Scientist: The target is a bacterial four-helix bundle protein: MQDYKELLVWQKSHAFVLSIYKSLLTFPKDEAFNLISQLKRASTSIPTNIAEGTGRFTQKDFASYLQIALGSSHEVEYLILLSKDLGFMNPEPYQLHWQHINEIKAMLISLIKKVRN

The starting design is a 72-residue minibinder: DDEDEVEDEEDEGLTEEELREKRKERRARFILVRIAIFIELLEGDGLTEEQREIVLDWLEEELEELIEVLSQ

The predicted pose of the binder on its target:
């Protein structure tokens, strides 16, 4: 667990961030600029906190960073739903993002349990 | 702000000034990660020219934010 790039949850989170950023390019710039900003920050927070956690000396600190990543994943789940409901995101990309964020959430929950055990 | 604060045993014993600097450095690091993502998108071949300009605008905005954070 010393190299975050070897963690599957990091790999999936990083790829997810790239796919979210591509979706944001289709949002109406003036009408959605705050939502674009919030989604960029929340989605990027997931892999960033996973990576920072792997650099900590204790499993307790690692779990704290994973918990923050999990919180950011819930924020992203809400923000993509809001994006769809406001008409900024089409249903098809929404469904793919929803699937991916829920996979990431499940992996984070499992990893947190393992780290705290 | 989420990016500014994490509960961390390594922070025990730090002064308020040291904690403030650590939060500033963490915020700058998150901005740098977003910049790195923009660069990865620009190096790929999946963007139209219009989309490249949008990503370049985002990059400029983040650089301005980084300068502001580092000047605090």
């Amino acid at each position: 667990m010393q190299d975050y790039k070897e963690l599957l949850v990091w790999q999936k989170s990083h790829a997810f961030v790239l796919s979210i950023y591509k979706s944001l390019l289709t949002f109406p710039k003036d009408e959605a600029f705050n939502l674009i900003s919030q989604l960029k920050r929340a989605s990027t927070s997931i892999p960033t906190n996973i990576a920072e956690g792997t650099g900590r000396f204790t499993q307790k600190d690692f779990a704290s960073y994973l918990q923050i990543a999990l919180g950011s994943s819930h924020e992203v789940e809400y923000l993509i739903l809001l994006s769809k409901d406001l008409g900024f995101m089409n249903p098809e990309p929404y469904q793919l993002h929803w699937q991916h964020i829920n996979e990431i959430k499940a992996m984070l929950i499992s990893l947190i349990k393992k780290v705290r055990n | 702000d989420d990016e500014d604060e994490v509960e961390d045993e390594e922070d025990e014993g730090l002064t308020e000034e040291e904690l403030r600097e650590k939060r500033k450095e963490r915020r700058a690091r998150f901005i740098l990660v977003r910049i790195a993502i923009f660069i990865e998108l620009l190096e790929g071949d999946g963007l139209t020219e219009e989309q490249r300009e949008i990503v370049l605008d985002w990059l400029e905005e983040e650089l301005e934010e980084l300068i502001e954070v580092l000047s605090q």

How does it sit?

Colleague: Every structure and binding effect here is predicted, not measured. The binder's acidic first helix lies near target R56, D61 and Y65. Its second runs along the target, with R26 and R29 pairing with target E52, I37 and L41 against target Y21, and E40 hydrogen-bonding to target H14. Its third covers target L25.

Scientist: The first mutant has E9A, R26E, R29Y and E40D. E9 touches target T58, K60 and D61, the arginines E52, and E40 H14. Is it predicted to outperform the start?

Colleague: No, it falls far short, with no reliable placement. Acid replacing arginine near target E52 may cause repulsion, though no swap is isolated.

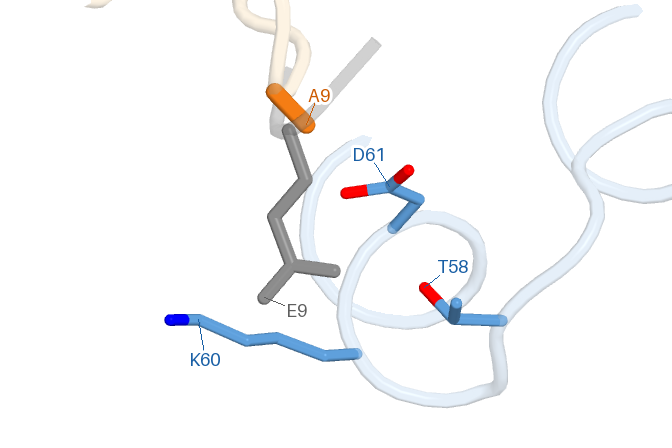
E9A, with the old side chain gray, the new one orange, and target T58, K60 and D61 blue. Each close-up shows one of several predicted models, with close polar atoms joined by dashes; the discussion ignores those that don't recur across predictions.

Scientist: Suppose E7I, E10M, F38P and G44E go in. E7 grazes target D61 and S64, E10 meets R56, F57 and D61, F38 touches Y21 and K40, and G44 has no partner. What happens to binding?

Colleague: It is predicted to improve, making this the best design so far. M10 keeps target F57, P38 keeps Y21, E44 forms a salt bridge with target K22, and I7 has no steady contact. The new bridge and less acid near target D61 may both help.

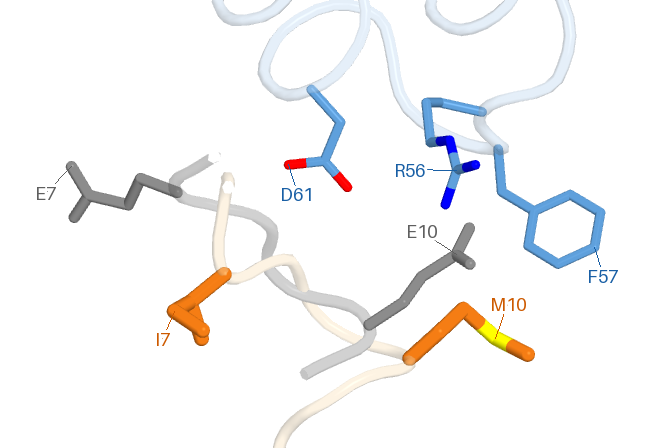
E10M and E7I beside target R56, F57 and D61.

Scientist: Building on that, take D8N, V33I and L41F. D8 pairs with target R56, V33 touches T44 and T48, and L41 touches L18, Y21 and K22. Is affinity gained or lost?

Colleague: Predicted affinity drops. N8 and I33 only skim the target, while F41 trades target L18 for L25 and the E44 bridge disappears. The larger side chains may fit less snugly.

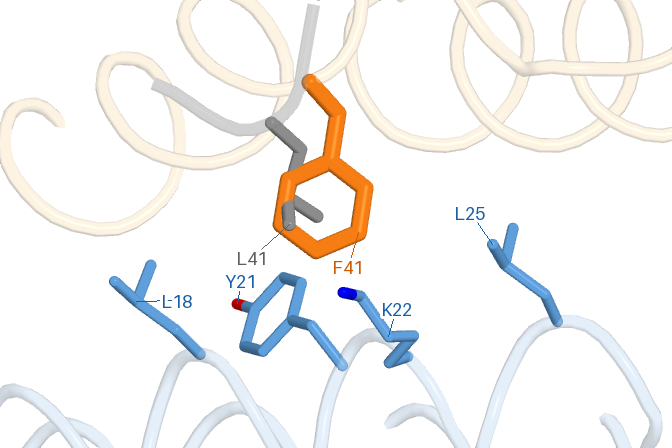
L41F among target L18, Y21, K22 and L25.

Scientist: Do V6Y, F30Y and L41K tighten or loosen the modelled complex? V6 rests on target S64, Y65 and I68, F30 on S45, T48 and N49, and L41 around Y21.

Colleague: They loosen it greatly, leaving no trustworthy arrangement. Putting lysine's charge against target L18 and Y21 is one plausible cost.

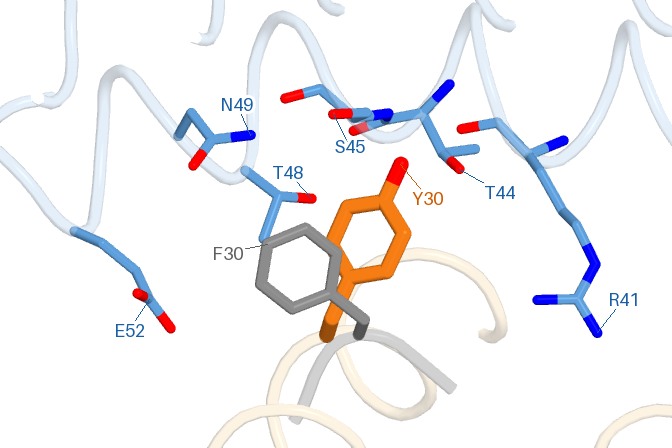
F30Y, overlaid on the earlier pose, with target S45, T48 and N49.

Scientist: How would you describe the impact of D1Y, E9Q, F30L and E62K? D1 lies near target E75, E9 grazes T58 and D61, F30 covers S45, T48 and N49, and E62 grazes K40.

Colleague: Negative, the prediction says. L30 keeps only target T48, and the other new residues hold nothing. Binder D8 and M10 lose target R56 and F57, so a shifted first helix may contribute.

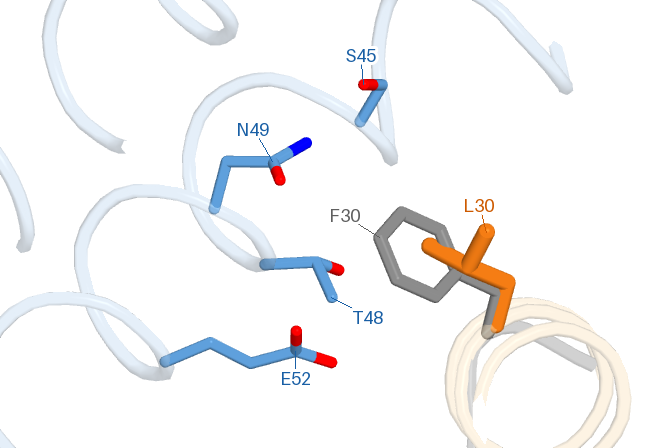
F30L facing target S45, T48, N49 and E52.

Scientist: Next are D2T, R26S, I37L and E40D. D2 is free, R26 bonds to target N49 and E52, I37 touches V17, L18 and Y21, and E40 bonds to H14. Does this beat the best design so far?

Colleague: No, predicted binding is much weaker. T2 finds target A42 and L37 adds T44, but S26 loses its partners and D40 hardly reaches H14. Both polar replacements may be too short.

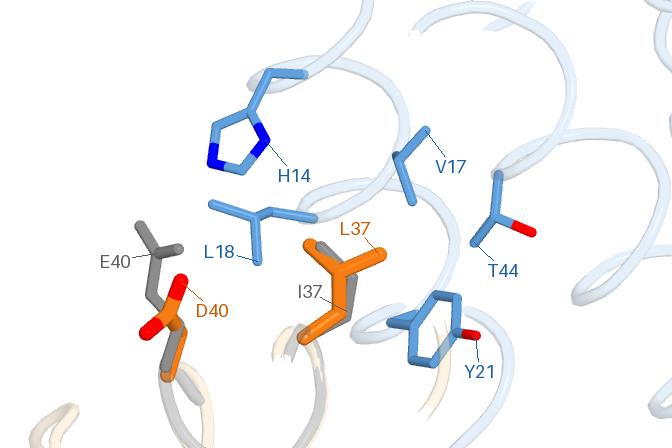
I37L and E40D with target H14, V17, L18, Y21 and T44.

Scientist: What would R34H, E44R and W58F do? R34 lies against target R41 and T44, E44 pairs with K22, and W58 covers Y21, L24, L25 and I36.

Colleague: Binding is expected to weaken sharply, and no dependable pose emerges. R44 could repel target K22, and phenylalanine may underfill the tryptophan's patch.

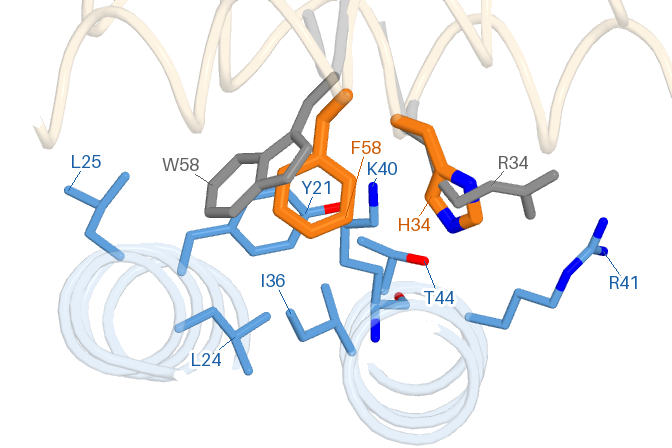
W58F and R34H, overlaid on the earlier pose, with target Y21, L24, L25, I36, R41 and T44.

Scientist: Does affinity rise or fall with R26T, F30I, V33I and E65L? R26 holds target N49 and E52, F30 and V33 share T48, and E65 pairs with R41.

Colleague: Computed affinity falls steeply. T26 merely brushes target E52 and R56, I30 moves to E52, I33 keeps T48, and L65 is unengaged. The lost salt bridges may matter.

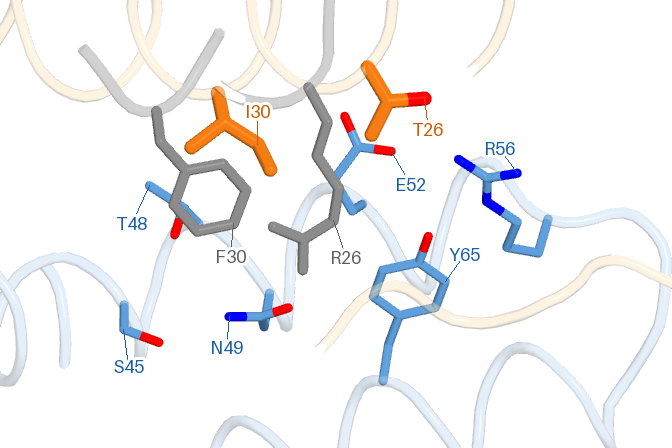
F30I and R26T near target T48, N49, E52 and R56.

Scientist: Consider F30Y, R34I, E40Y and E61K. F30 sits around target T48, R34 on R41 and T44, E40 on H14 and L18, and E61 pairs with target K40. Is the modelled complex tighter or looser?

Colleague: Much looser. Y30 hydrogen-bonds to target N49, I34 keeps T44, Y40 keeps only L18, and K61 meets F33. Losing the bond to target H14 is a possible cause.

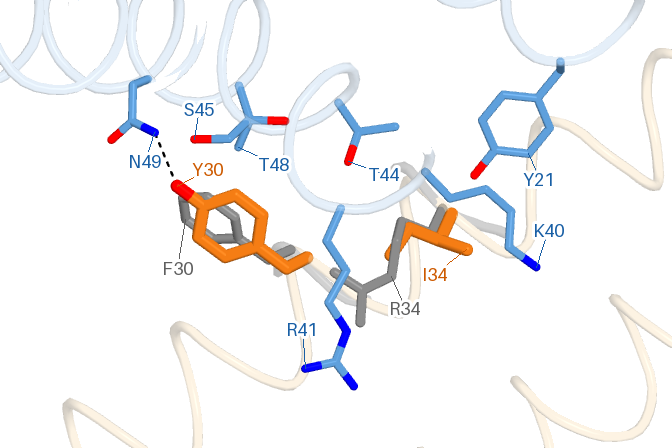
F30Y and R34I near target R41, T44, T48 and N49.

Scientist: What is the impact of V6L, E40K, E44Y and Q51W? V6 touches target S64, Y65 and I68, E40 bonds to H14, E44 pairs with K22, and Q51 touches L25.

Colleague: Negative, in the model. L6 keeps target I68 and W51 keeps L25, but binder positions 40 and 44 disengage. Their acids probably suit the histidine and lysine opposite.

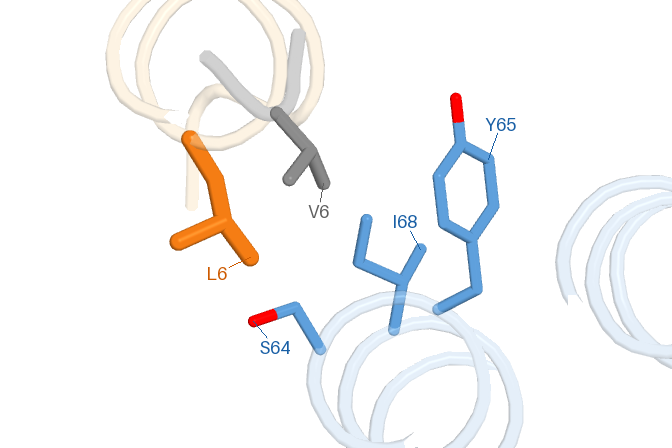
V6L beside target S64, Y65 and I68.

Scientist: Now E12P, L32R and D57E. Of the old residues, only D57 has a steady partner, target K29. Does this mutant outperform the best design so far?

Colleague: Yes, it is predicted to, and these swaps carry forward. E57 keeps the bridge, while P12 and R32 stay off the target. Binder E3 and I7 gain target I68 as V6 releases it. Proline may reposition the first helix, but the contacts don't clearly explain the gain.

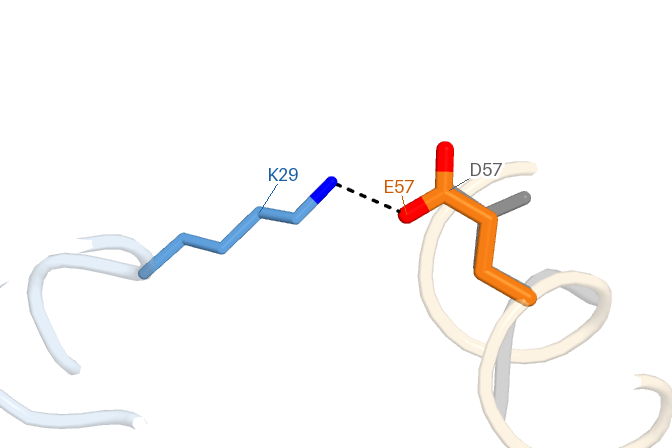
D57E opposite target K29.

Scientist: Suppose that design takes R26S, L47M, E61D and E65L. R26 holds target N49 and E52, L47 grazes L25, E61 pairs with K40, and E65 is now free. What happens?

Colleague: Predicted binding weakens. None of the new residues makes a lasting contact. Serine probably cannot replace arginine's reach and charge.

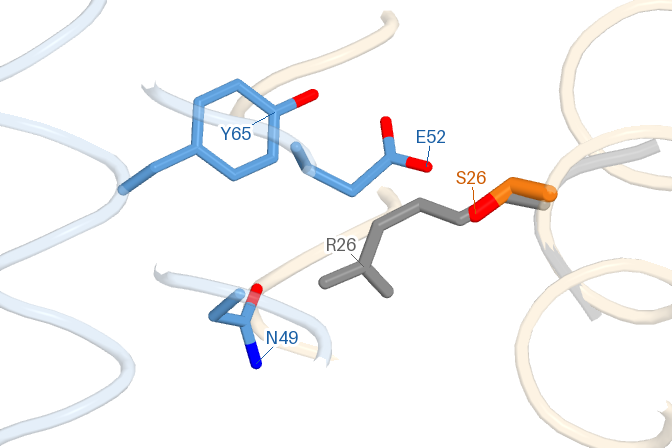
R26S with target N49, E52 and Y65.

Scientist: Do M10L, R26Y, F30I and E40G gain or lose affinity? M10 now touches target R56, D61 and Y65, R26 holds N49 and E52, F30 sits around T48, and E40 bonds to H14.

Colleague: The predicted loss is large. L10 keeps target D61 and Y65, Y26 keeps N49 but not E52, I30 skims T48, and G40 touches nothing. Losing polar anchors at both ends of this helical stretch may explain it.

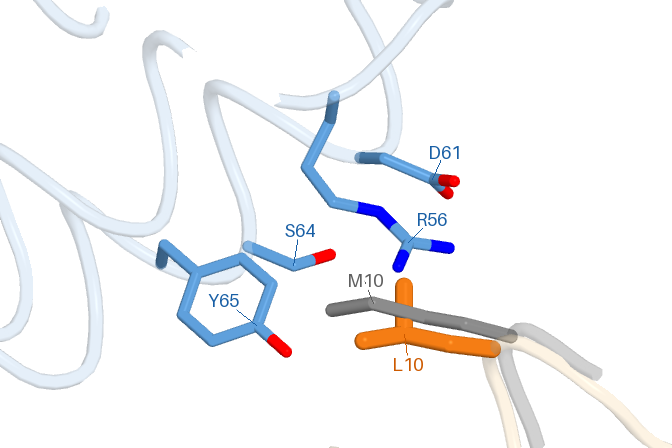
M10L among target R56, D61, S64 and Y65.

Scientist: Take R26Y, R29G, I37Q and E40I. The arginines pair with target E52, I37 rests on V17, L18 and Y21, and E40 bonds to H14. Does the modelled complex tighten or loosen?

Colleague: It loosens drastically, and the binder's position is uncertain. The swaps remove the charges facing target E52 and put a polar group at a hydrophobic patch, both plausibly costly.

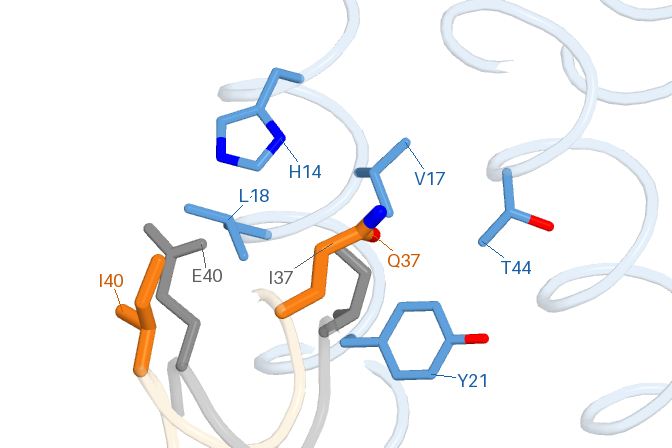
I37Q and E40I with target H14, V17, L18, Y21 and T44.

Scientist: How would you rate E3D, R26Y and E65P? E3 touches target I68, R26 holds N49 and E52, and E65 is free.

Colleague: Strongly negative for predicted binding. D3 and P65 lack contacts. Y26 bonds to target N49 and leans on E52 and Y65, but cannot form a salt bridge. Proline may also disturb the third helix.

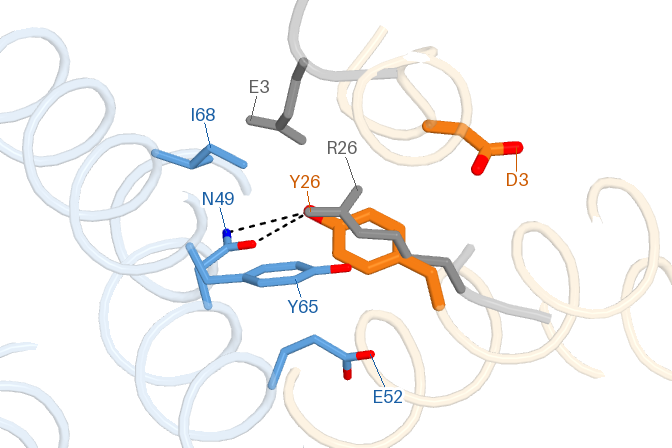
R26Y and E3D near target N49, E52, Y65 and I68.

Scientist: Next come F30N, V33G, E61K and E65A. F30 and V33 share target T48, E61 pairs with K40, and E65 is free. Does this surpass the best design so far?

Colleague: No, it underperforms in the prediction. N30 and G33 only graze target T48, K61 brushes F33, and binder R26 loses its bridge. Glycine may cost both packing and helix stability.

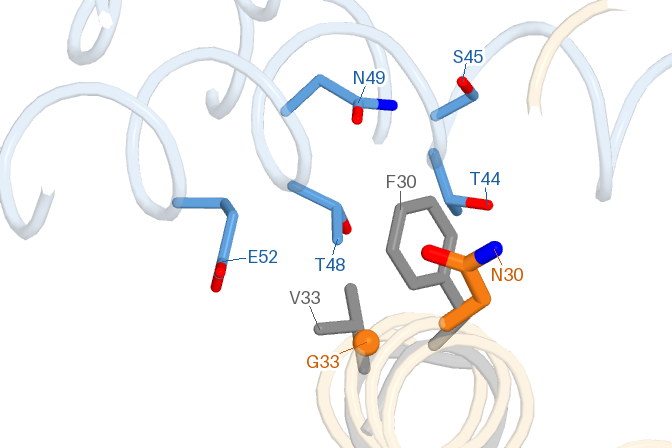
F30N and V33G facing target T44, S45, T48 and N49.

Scientist: What if F30K, E57Q and E61D go in? F30 covers target S45, T48 and N49, while E57 and E61 pair with target K29 and K40.

Colleague: Little change is predicted. K30 just skims target T48, and both bridges vanish. Those contacts seem dispensable, unless the swaps offset one another.

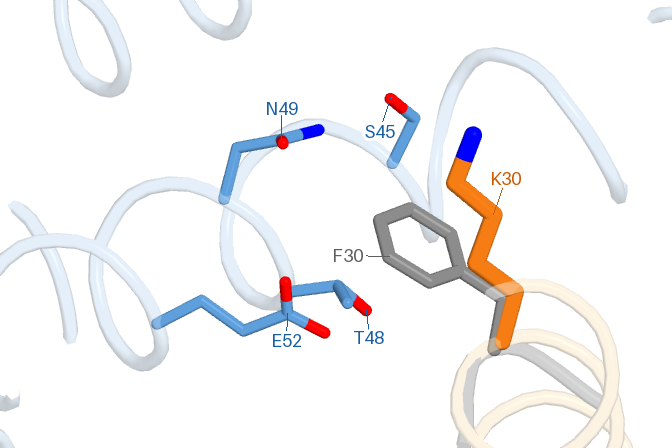
F30K facing target S45, T48, N49 and E52.

Scientist: And is affinity gained or lost with V6I, F30E and E61D? V6 grazes target S64 and I68, F30 covers S45, T48 and N49, and E61 pairs with K40.

Colleague: Neither, as computed affinity stays about level. I6 settles on target I68, while binder E30 and D61 hold nothing. Even R26 loses its bonds to target N49 and E52, so the contacts don't explain this tolerance.

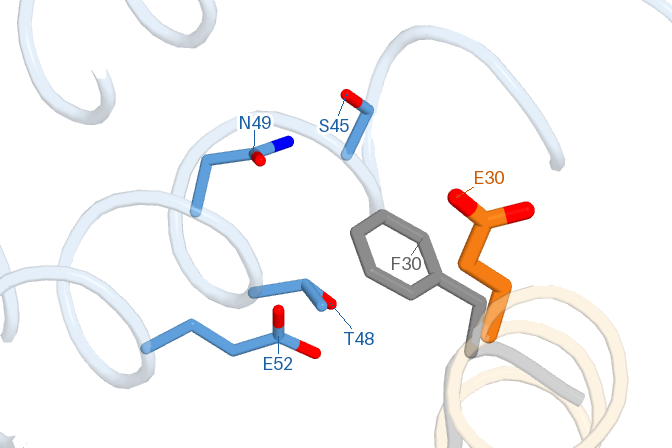
F30E facing target S45, T48, N49 and E52.

Scientist: Which design is best overall?

Colleague: The one carrying E7I, E10M, F38P and G44E, followed by E12P, L32R and D57E. It is predicted to bind far better than the start, with a confidently modelled interface. Its sequence is: DDEDEVIDEMDPGLTEEELREKRKERRARFIRVRIAIPIELLEEDGLTEEQREIVLEWLEEELEELIEVLSQ

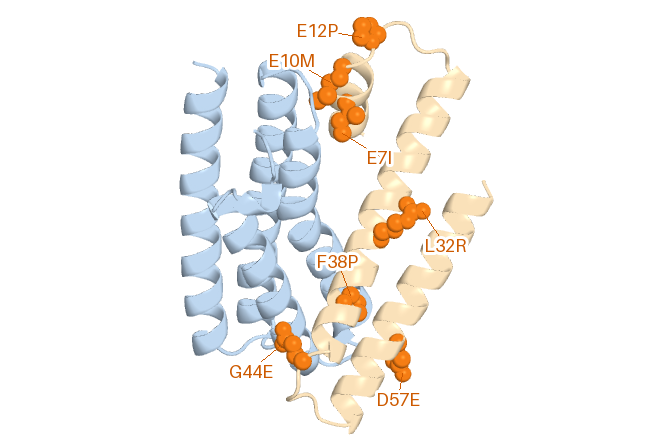
The final complex, with the target pale blue, the binder pale orange, and side chains that differ from the start as orange spheres.

Scientist: So what does this target want from a binder?

Colleague: The predictions favor hydrophobic side chains, binder I37, L41 and W58, over target V17, L18, Y21, L24 and L25. Compact V33 suits target T44 and T48, and nonpolar I7 and M10 cover target Y65. Around these they favor long, complementary polar residues: R26 and R29 toward target E52, E40 toward target H14, and E44 toward target K22. Binder F30 and the bridges from E57 and E61 look more negotiable.

The swaps all come in groups, so individual roles remain inferences. Still, every mutant replacing binder R26 or E40 fares worse, although one that keeps R26 tolerates losing its bonds. The predictions argue against replacing either, against charged or polar residues at binder positions 37 and 41, and against shrinking W58.